# An antibody meets the helices of a DUF1858 domain

An arginine projects from a helix of our target, a DUF1858 domain-containing protein from Bacillota. In the starting model, the antibody meets it with both aromatic rings and a negative charge, while other loops reach the surrounding helices and turns. Every structure and outcome here is computed, with each effect judged by comparing modelled interfaces and nothing measured.

Target sequence: MKITENMLLNEILEMNPDPTDVFLRHGLNCLGCPGAQSESLREAAEGHGINLEKLIDDLNNFFAE

Starting antibody Fv: VH: EVQLLESGGGLVQPGGSLRLSCAASGFTVSKSIMNWVRQAPGKGLEWVSSIFWEDDDTYYADSLKGRFTISRDNSKNTLYLQMNSLRAEDTAVYYCARLKSLAFDIWGQGTLVTVSS VL: QSVLTQPPSASGTPGQRVTISCTGTSSNIEFLNYLSWYQQLPGTAPKLLIYGANKRASGVPNRFSGSKSGTSASLAISGLRSEDFADYYCGTPADLNLRQVFGGGTRLEIK

Predicted starting complex, target first:
């Protein structure tokens, strides 16, 4: 599967296994992912000062297993 | 079949060194968050160290500061723990384990390290 | 210091229900959503039961369930069987670098 910047956080967090460990490592604290159900990866990364390209790489690596 | 198999445990004197190995099969160590967790005889679980899918991202329990080094050999799909300056309190069964979705979903069966004169 | 507190023991009779608590502090409250439970049978490695506070790992019977409220989490085991004699541990991340902390463990006896 290929994760892209326009995918929504809720779509990604509903996957099994869920990638919460990747989000936490990037400093995106997803304790009930704050009203972020409709945010894209790009929007969440910009809002939290996260390196989007590295986040996407790490997410794709997580789901490659 | 996903498996982890530890080796390298044994009896060692205080101040000595030992290197533990953990061979993985059925998944790729370099794409995983790998950990060592230990358990002293009759005691609970204690997290020791982790290595992330990038070589320079390693973490250690504060109590071990500077004595242990986690590493991996991607060509052998194998995790290591180099233990130096060993003390009696390091006596434990050492498990390797994979962290996924913030939980240890795969564990090895452990290797016993005994630090005694 | 340990930031997760479990009772050292619990007991129950076959067919009954038991709960095992795991109590954190205000400093871990944000990580209790990611709490995991492990079963360790005598002489064996730990086995994952519950992750994400309330999600069962693959192959774990639905008589094992997890919950949390406030700074406390619980593992519930219904329909107790003699094979449930084990030590049970809770665990959480301690920080965003995913350092881990475990509770002290609870020995469950089936009488």
């Amino acid at each position: 599967m290929k994760i892209t910047e326009n995918m929504l956080l809720n779509e990604i967090l509903e996957m099994n296994p869920d990638p919460t460990d990747v989000f936490l490592r990037h400093g995106l604290n997803c304790l009930g992912c704050p009203g972020a159900q409709s945010e894209s990866l790009r929007e969440a990364a910009e809002g939290h000062g996260i390196n989007l390209e590295k986040l996407i790489d790490d997410l794709n690596n997580f789901f490659a297993e | 079949e996903v498996q982890l198999l530890e080796s390298g445990g044994g009896l060692v004197q205080p101040g000595g060194s030992l290197r533990l190995s953990c061979a993985a099969s059925g998944f790729t160590v370099s794409k995983s968050i790998m950990n060592w967790v230990r358990q002293a005889p009759g005691k609970g679980l204690e997290w020791v160290s982790s290595i992330f899918w990038e070589d320079d991202d390693t973490y250690y329990a504060d109590s071990l500061k500077g004595r242990f080094t986690i590493s991996r050999d991607n060509s052998k799909n194998t995790l290591y723990l180099q233990m130096n300056s060993l003390r009696a309190e390091d006596t434990a069964v050492y498990y390797c384990a994979r962290l996924k979705s913030l939980a240890f979903d795969i564990w090895g069966q452990g290797t016993l390290v005994t630090v005694s004169s | 210091q340990s930031v997760l507190t479990q009772p050292p023991s619990a007991s129950g009779t076959p067919g009954q229900r038991v709960t095992i608590s795991c109590t954190g502090t205000s400093s871990n409250i944000e990580f209790l959503n990611y709490l995991s439970w492990y079963q360790q049978l005598p002489g064996t490695a730990p086995k994952l039961l519950i992750y994400g506070a309330n999600k069962r790992a693959s192959g774990v019977p639905n008589r094992f369930s997890g919950s949390k409220s406030g700074t406390s989490a619980s593992l519930a085991i219904s329909g107790l069987r003699s094979e449930d004699f084990a030590d049970y541990y809770c665990g959480t991340p301690a920080d965003l670098n995913l350092r881990q902390v475990f509770g002290g463990g609870t020995r469950l006896e089936i009488k």

HC and LC denote the antibody's heavy and light chains, each numbered sequentially. Their binding loops are H1 to H3 and L1 to L3. Each round starts from the best design so far and is compared with it.

## The H3 and H1 loops

Round 1: what does HC Ser101Thr do in H3?

Prediction: binding weakens sharply. The serine rests against target Asp18 and hydrogen-bonds to its backbone, while its own backbone bonds to target Asp21. Threonine keeps the hydroxyl, but yields no reliable pose. Its extra methyl group may be too much for a snug site, and serine stays.

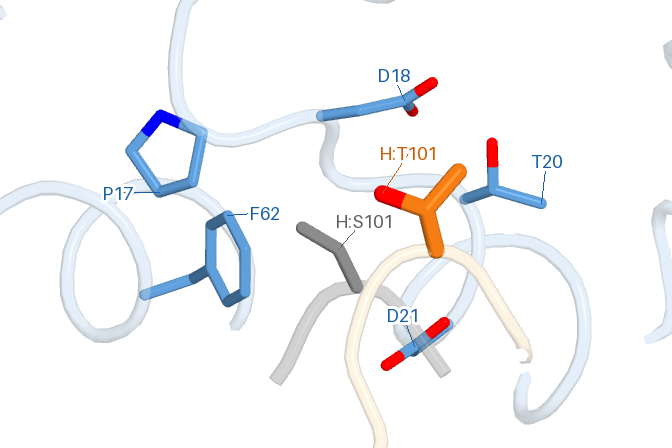
HC Ser101Thr near target Asp18 and Asp21, with the old side chain gray, the new one orange and target residues blue. Here and below, any dashes link polar atoms that lie close in one sampled model; some don't hold up in repeat predictions, and the text doesn't count them.

Round 2: how does HC Lys100Ala, next door, fare?

Prediction: it is a poorer binder. Lysine lies against target Phe62, a reminder that its charged tip sits on a long, greasy stem. Alanine probably falls short of the ring, although its pose is too uncertain to confirm that. Lysine is kept.

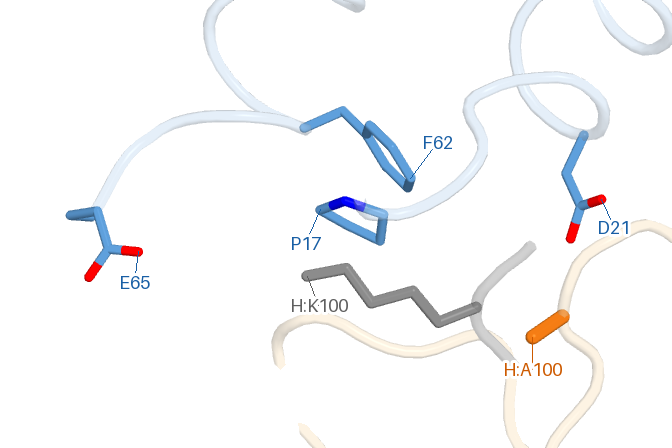
HC Lys100Ala with target Pro17, Phe62 and Glu65.

Round 3: what follows from HC Phe27Lys in H1?

Prediction: affinity is essentially unchanged. Both residues only graze target Glu65. Elsewhere, LC Leu96 gains contact with target Leu31, while HC Trp53 loses some packing and LC Lys55 loses its salt bridge to target Asp18. With no net advantage, the swap is dropped.

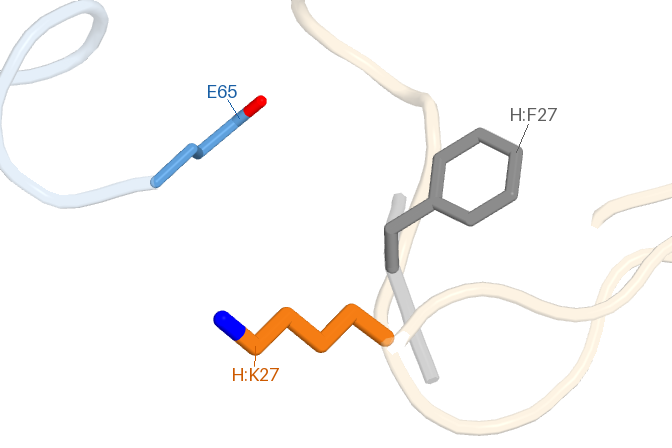
HC Phe27Lys near target Glu65, with the old binder overlaid on the new pose.

Round 4: and HC Ile33Thr, further along H1?

Prediction: the calculation strongly disfavors it. Isoleucine sits against target Asp21, whereas the smaller, more polar threonine leaves the complex without a dependable pose. The lost hydrophobic bulk may matter, so isoleucine is retained.

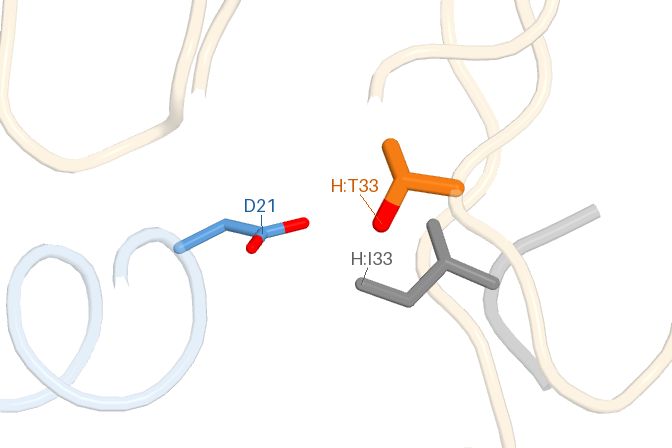
HC Ile33Thr beside target Asp21.

## The edge near target Lys54 and Asn61

Round 5: what happens with HC Lys31Arg in H1 and HC Glu54Asp in H2 together?

Prediction: affinity rises, and both swaps carry forward. HC Lys31 touches target Asn61, and arginine, with its broad, flat tip, also reaches target Glu65. HC Glu54 forms a salt bridge with target Lys54 but sits near the like charge of target Asp58. The shorter aspartate only brushes target Arg25 and Lys54 in this model.

HC Lys100 also picks up target Pro17, and LC Tyr34 gains a hydrogen bond to target Asn29. Since the swaps arrive together, neither can claim the gain alone.

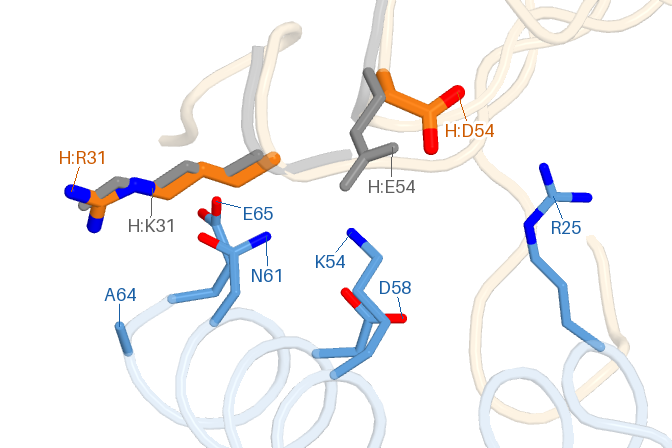
HC Lys31Arg and Glu54Asp with target Arg25, Lys54, Asp58, Asn61 and Glu65.

## Around target Asp21 and Leu24

Round 6: how does H3 respond to HC Ser101Leu?

Prediction: affinity falls steeply, and the swap is discarded. Leucine is bulkier than serine and has no hydroxyl to offer the backbone of target Asp18. No trustworthy pose emerges, but together with the threonine result, this suggests there is little spare room.

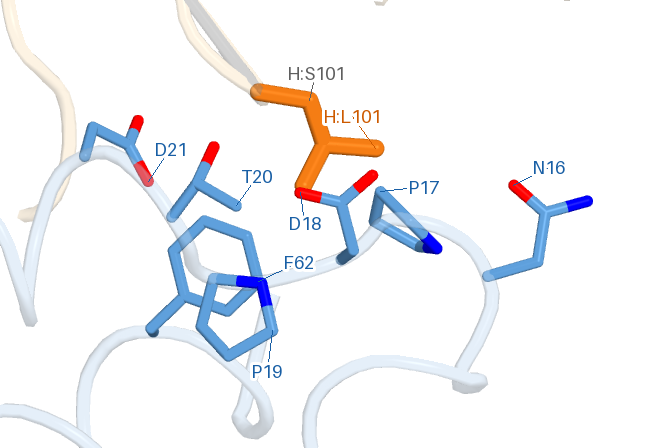
HC Ser101Leu overlaid on the earlier design's pose, near target Asp18, Thr20 and Asp21.

Round 7: what about the neighboring swap, HC Leu102Tyr?

Prediction: this is a much poorer binder. Leucine nestles against target Thr20, Asp21 and Leu24. Tyrosine's longer, rigid ring may not fit that stretch of helix, though the model cannot place the variant with confidence. Leucine remains.

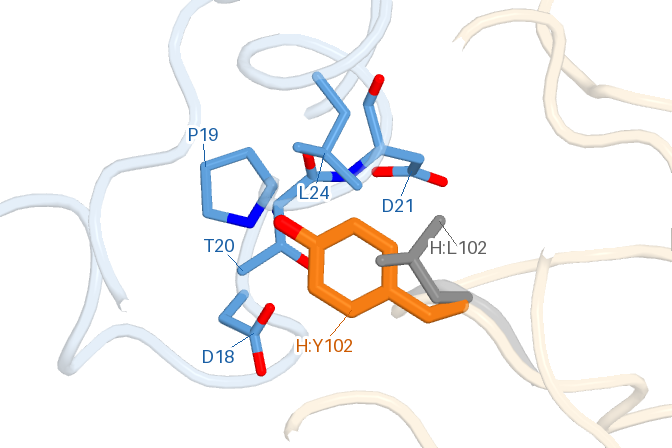
HC Leu102Tyr overlaid on the earlier design's pose, beside target Thr20, Asp21 and Leu24.

Round 8: what does HC Ile33Leu do in H1?

Prediction: the calculation favors it, and it joins the best design so far. Isoleucine touches target Asp21, yet leucine makes no consistent target contact, so contacts do not explain the gain. Leucine preserves the hydrophobic bulk that threonine gives up, and its different branching may support the neighboring loops better.

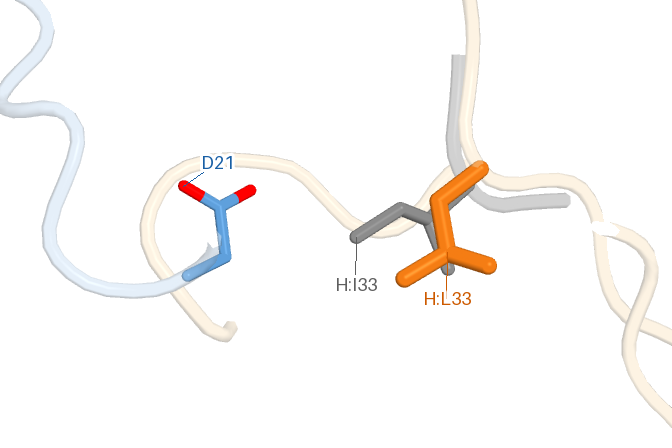
HC Ile33Leu near target Asp21.

Round 9: how does LC Tyr34Trp play out in L1?

Prediction: binding holds about steady. Tyrosine contacts target Thr20, Leu24 and Leu31 and hydrogen-bonds to target Asn29. Tryptophan keeps only the packing on Thr20 and Leu24. A new backbone hydrogen bond from HC Leu102 to target Asp21 may offset the losses, but tyrosine stays.

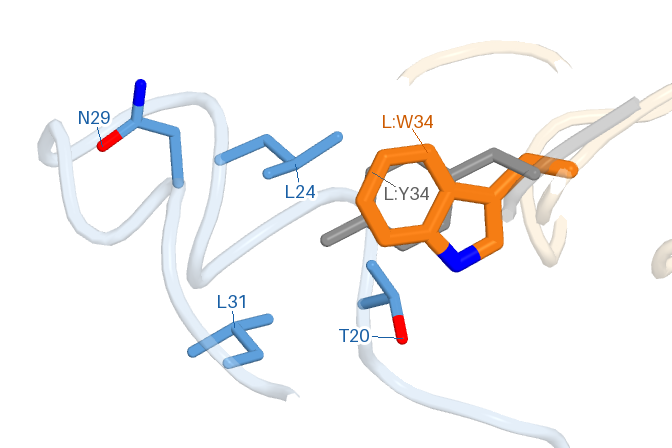
LC Tyr34Trp with target Thr20, Leu24, Asn29 and Leu31.

Round 10: what comes of HC Leu102Ser in H3?

Prediction: binding weakens greatly, so the swap is left behind. Serine hydrogen-bonds to target Asp21 through both side chain and backbone, but gives up leucine's packing on target Thr20, Asp21 and Leu24. HC Arg31 also loses a backbone bond to target Asn61, and HC Trp53 its packing on target Asp58. With tyrosine faring badly too, the position seems to need a medium-sized hydrophobic group.

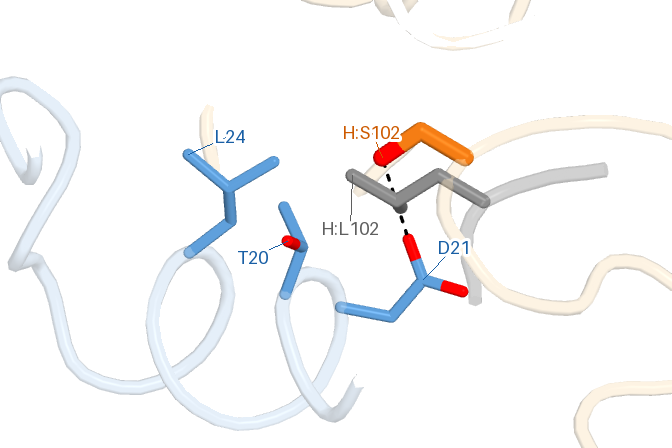
HC Leu102Ser against target Thr20, Asp21 and Leu24.

## The H2, L3 and H1 loops

Round 11: what is the effect of HC Asp55Glu in H2?

Prediction: binding strengthens, and the glutamate is carried forward. Neither residue makes lasting contact with the target. The swap keeps the charge and lengthens the side chain by a carbon, which might influence the loop's shape, but the contacts offer no explanation.

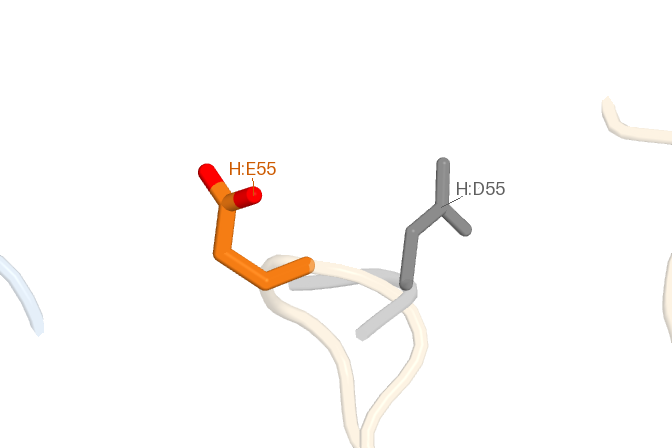
HC Asp55Glu, with no target residue close enough to be drawn.

Round 12: how does LC Pro93Arg fare in L3?

Prediction: it is heavily disfavored and is not kept. Proline lies against target Leu24, and its ring restricts the backbone. Arginine gives no convincing pose, plausibly because it loosens the loop and brings a large, charged group to a hydrophobic spot.

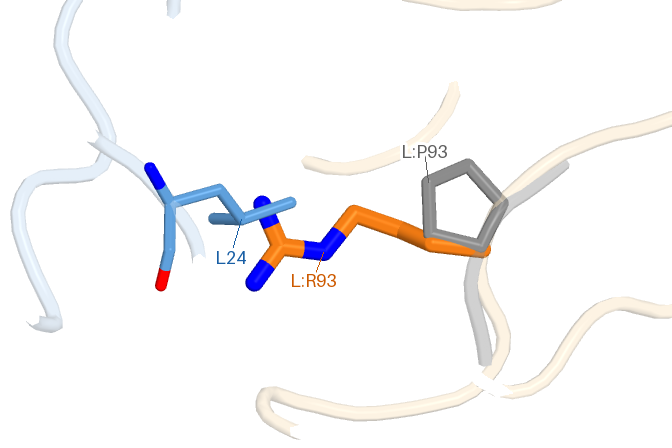
LC Pro93Arg overlaid on the earlier design's pose, next to target Leu24.

Round 13: what does HC Thr28Val change in H1?

Prediction: affinity falls, so threonine stays. It has no regular target contact, while the valine variant gains a backbone hydrogen bond to target Glu65. That does not account for the decline. Trading a hydroxyl for a methyl group may simply suit this part of the loop less well.

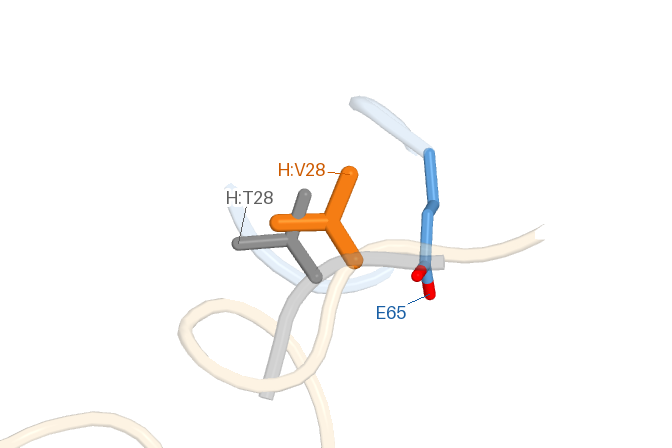
HC Thr28Val near target Glu65.

## Across the binding face

Round 14: what do HC Lys100Phe in H3 and LC Tyr34Trp in L1 do as a pair?

Prediction: they make a poorer binder, and neither is adopted. Phenylalanine keeps lysine's contacts with target Pro17 and Phe62 and adds Glu65. Tryptophan holds only target Thr20, surrendering tyrosine's contacts with Leu24, Asn29 and Leu31.

Some packing appears around target Arg25 and Asn29, but LC Phe31 and Pro93 let go of target Leu24, and LC Asn33 of target Leu31. Tryptophan alone is neutral in round 9, which points toward the phenylalanine or the combination, although that comparison uses an earlier design.

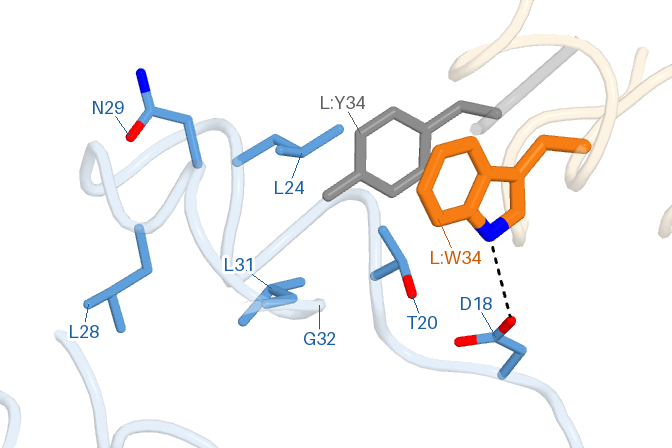
LC Tyr34Trp with target Thr20, Leu24, Asn29 and Leu31.

Round 15: what happens with HC Arg31Ala in H1?

Prediction: affinity drops a long way, and arginine is retained. In the best design so far, it hydrogen-bonds to target Asn61 through side chain and backbone, and lies against Asn61 and Ala64. Alanine scarcely reaches Asn61. A long polar side chain appears important here, though this does not settle whether arginine beats lysine.

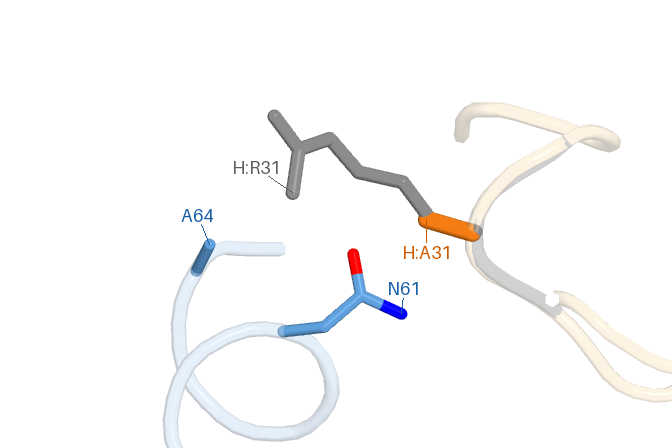
HC Arg31Ala near target Asn61 and Ala64.

Round 16: how do HC Asp57Leu in H2 and HC Ser101Gly in H3 fare together?

Prediction: the calculation strongly disfavors the pair, and both are dropped. Leucine replaces aspartate's salt bridge to target Arg25 with simple packing. Glycine keeps the backbone bond to target Asp21 but loses serine's hold on target Asp18. Contacts are reshuffled elsewhere, with HC Leu102 and LC Phe31 both leaving target Leu24. Each swap removes a polar interaction, and either could be responsible.

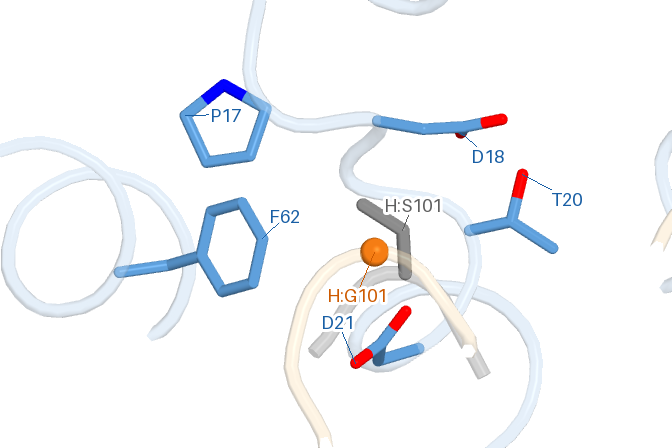
HC Ser101Gly with target Asp18, Thr20 and Asp21.

## What this target wants

The best design overall comes from round 11 and carries HC Lys31Arg, Ile33Leu, Glu54Asp and Asp55Glu. It is a far better predicted binder than the start, although its modelled interface is only moderately confident.

Final sequence: VH: EVQLLESGGGLVQPGGSLRLSCAASGFTVSRSLMNWVRQAPGKGLEWVSSIFWDEDDTYYADSLKGRFTISRDNSKNTLYLQMNSLRAEDTAVYYCARLKSLAFDIWGQGTLVTVSS VL: QSVLTQPPSASGTPGQRVTISCTGTSSNIEFLNYLSWYQQLPGTAPKLLIYGANKRASGVPNRFSGSKSGTSASLAISGLRSEDFADYYCGTPADLNLRQVFGGGTRLEIK

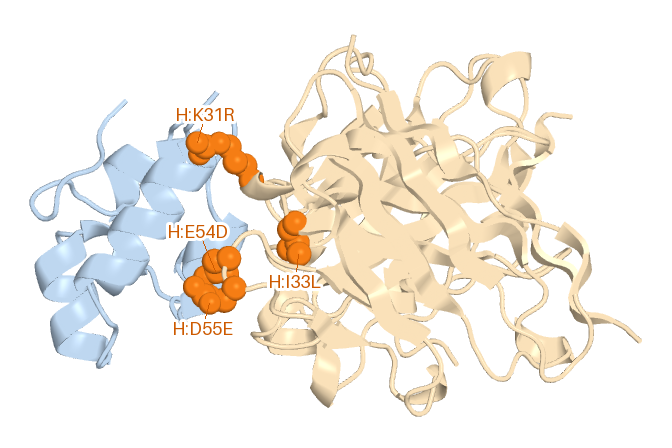
The final complex, with the target pale blue, the binder pale orange and side chains that differ from the start as orange spheres.

At the center, the predictions favor a close fit: a small serine at HC 101 against target Asp18, and leucine at HC 102 against target Thr20, Asp21 and Leu24. LC Pro93 helps cover Leu24, as does LC Tyr34, where tryptophan alone is tolerated without benefit.

Toward the edge, they favor long side chains, with HC Arg31 reaching target Asn61 and HC Lys100 lying on target Pro17 and Phe62. HC Leu33 and Glu55 are preferred too, despite making no steady target contact.

The final model surrounds target Arg25 with HC Phe52, Asp57 and Tyr59 and LC Asn97, and sets HC Trp53 against target Val22 and Asp58. HC Asp54 pairs with target Lys54, though it still sits near the like charge of Asp58. None of these binder residues is tested on its own.

The predictions argue against enlarging HC 101, putting a bulky ring or small polar group at HC 102, and trimming HC 31 or HC 100 to alanine. They also disfavor threonine at HC 33, valine at HC 28 and arginine at LC 93.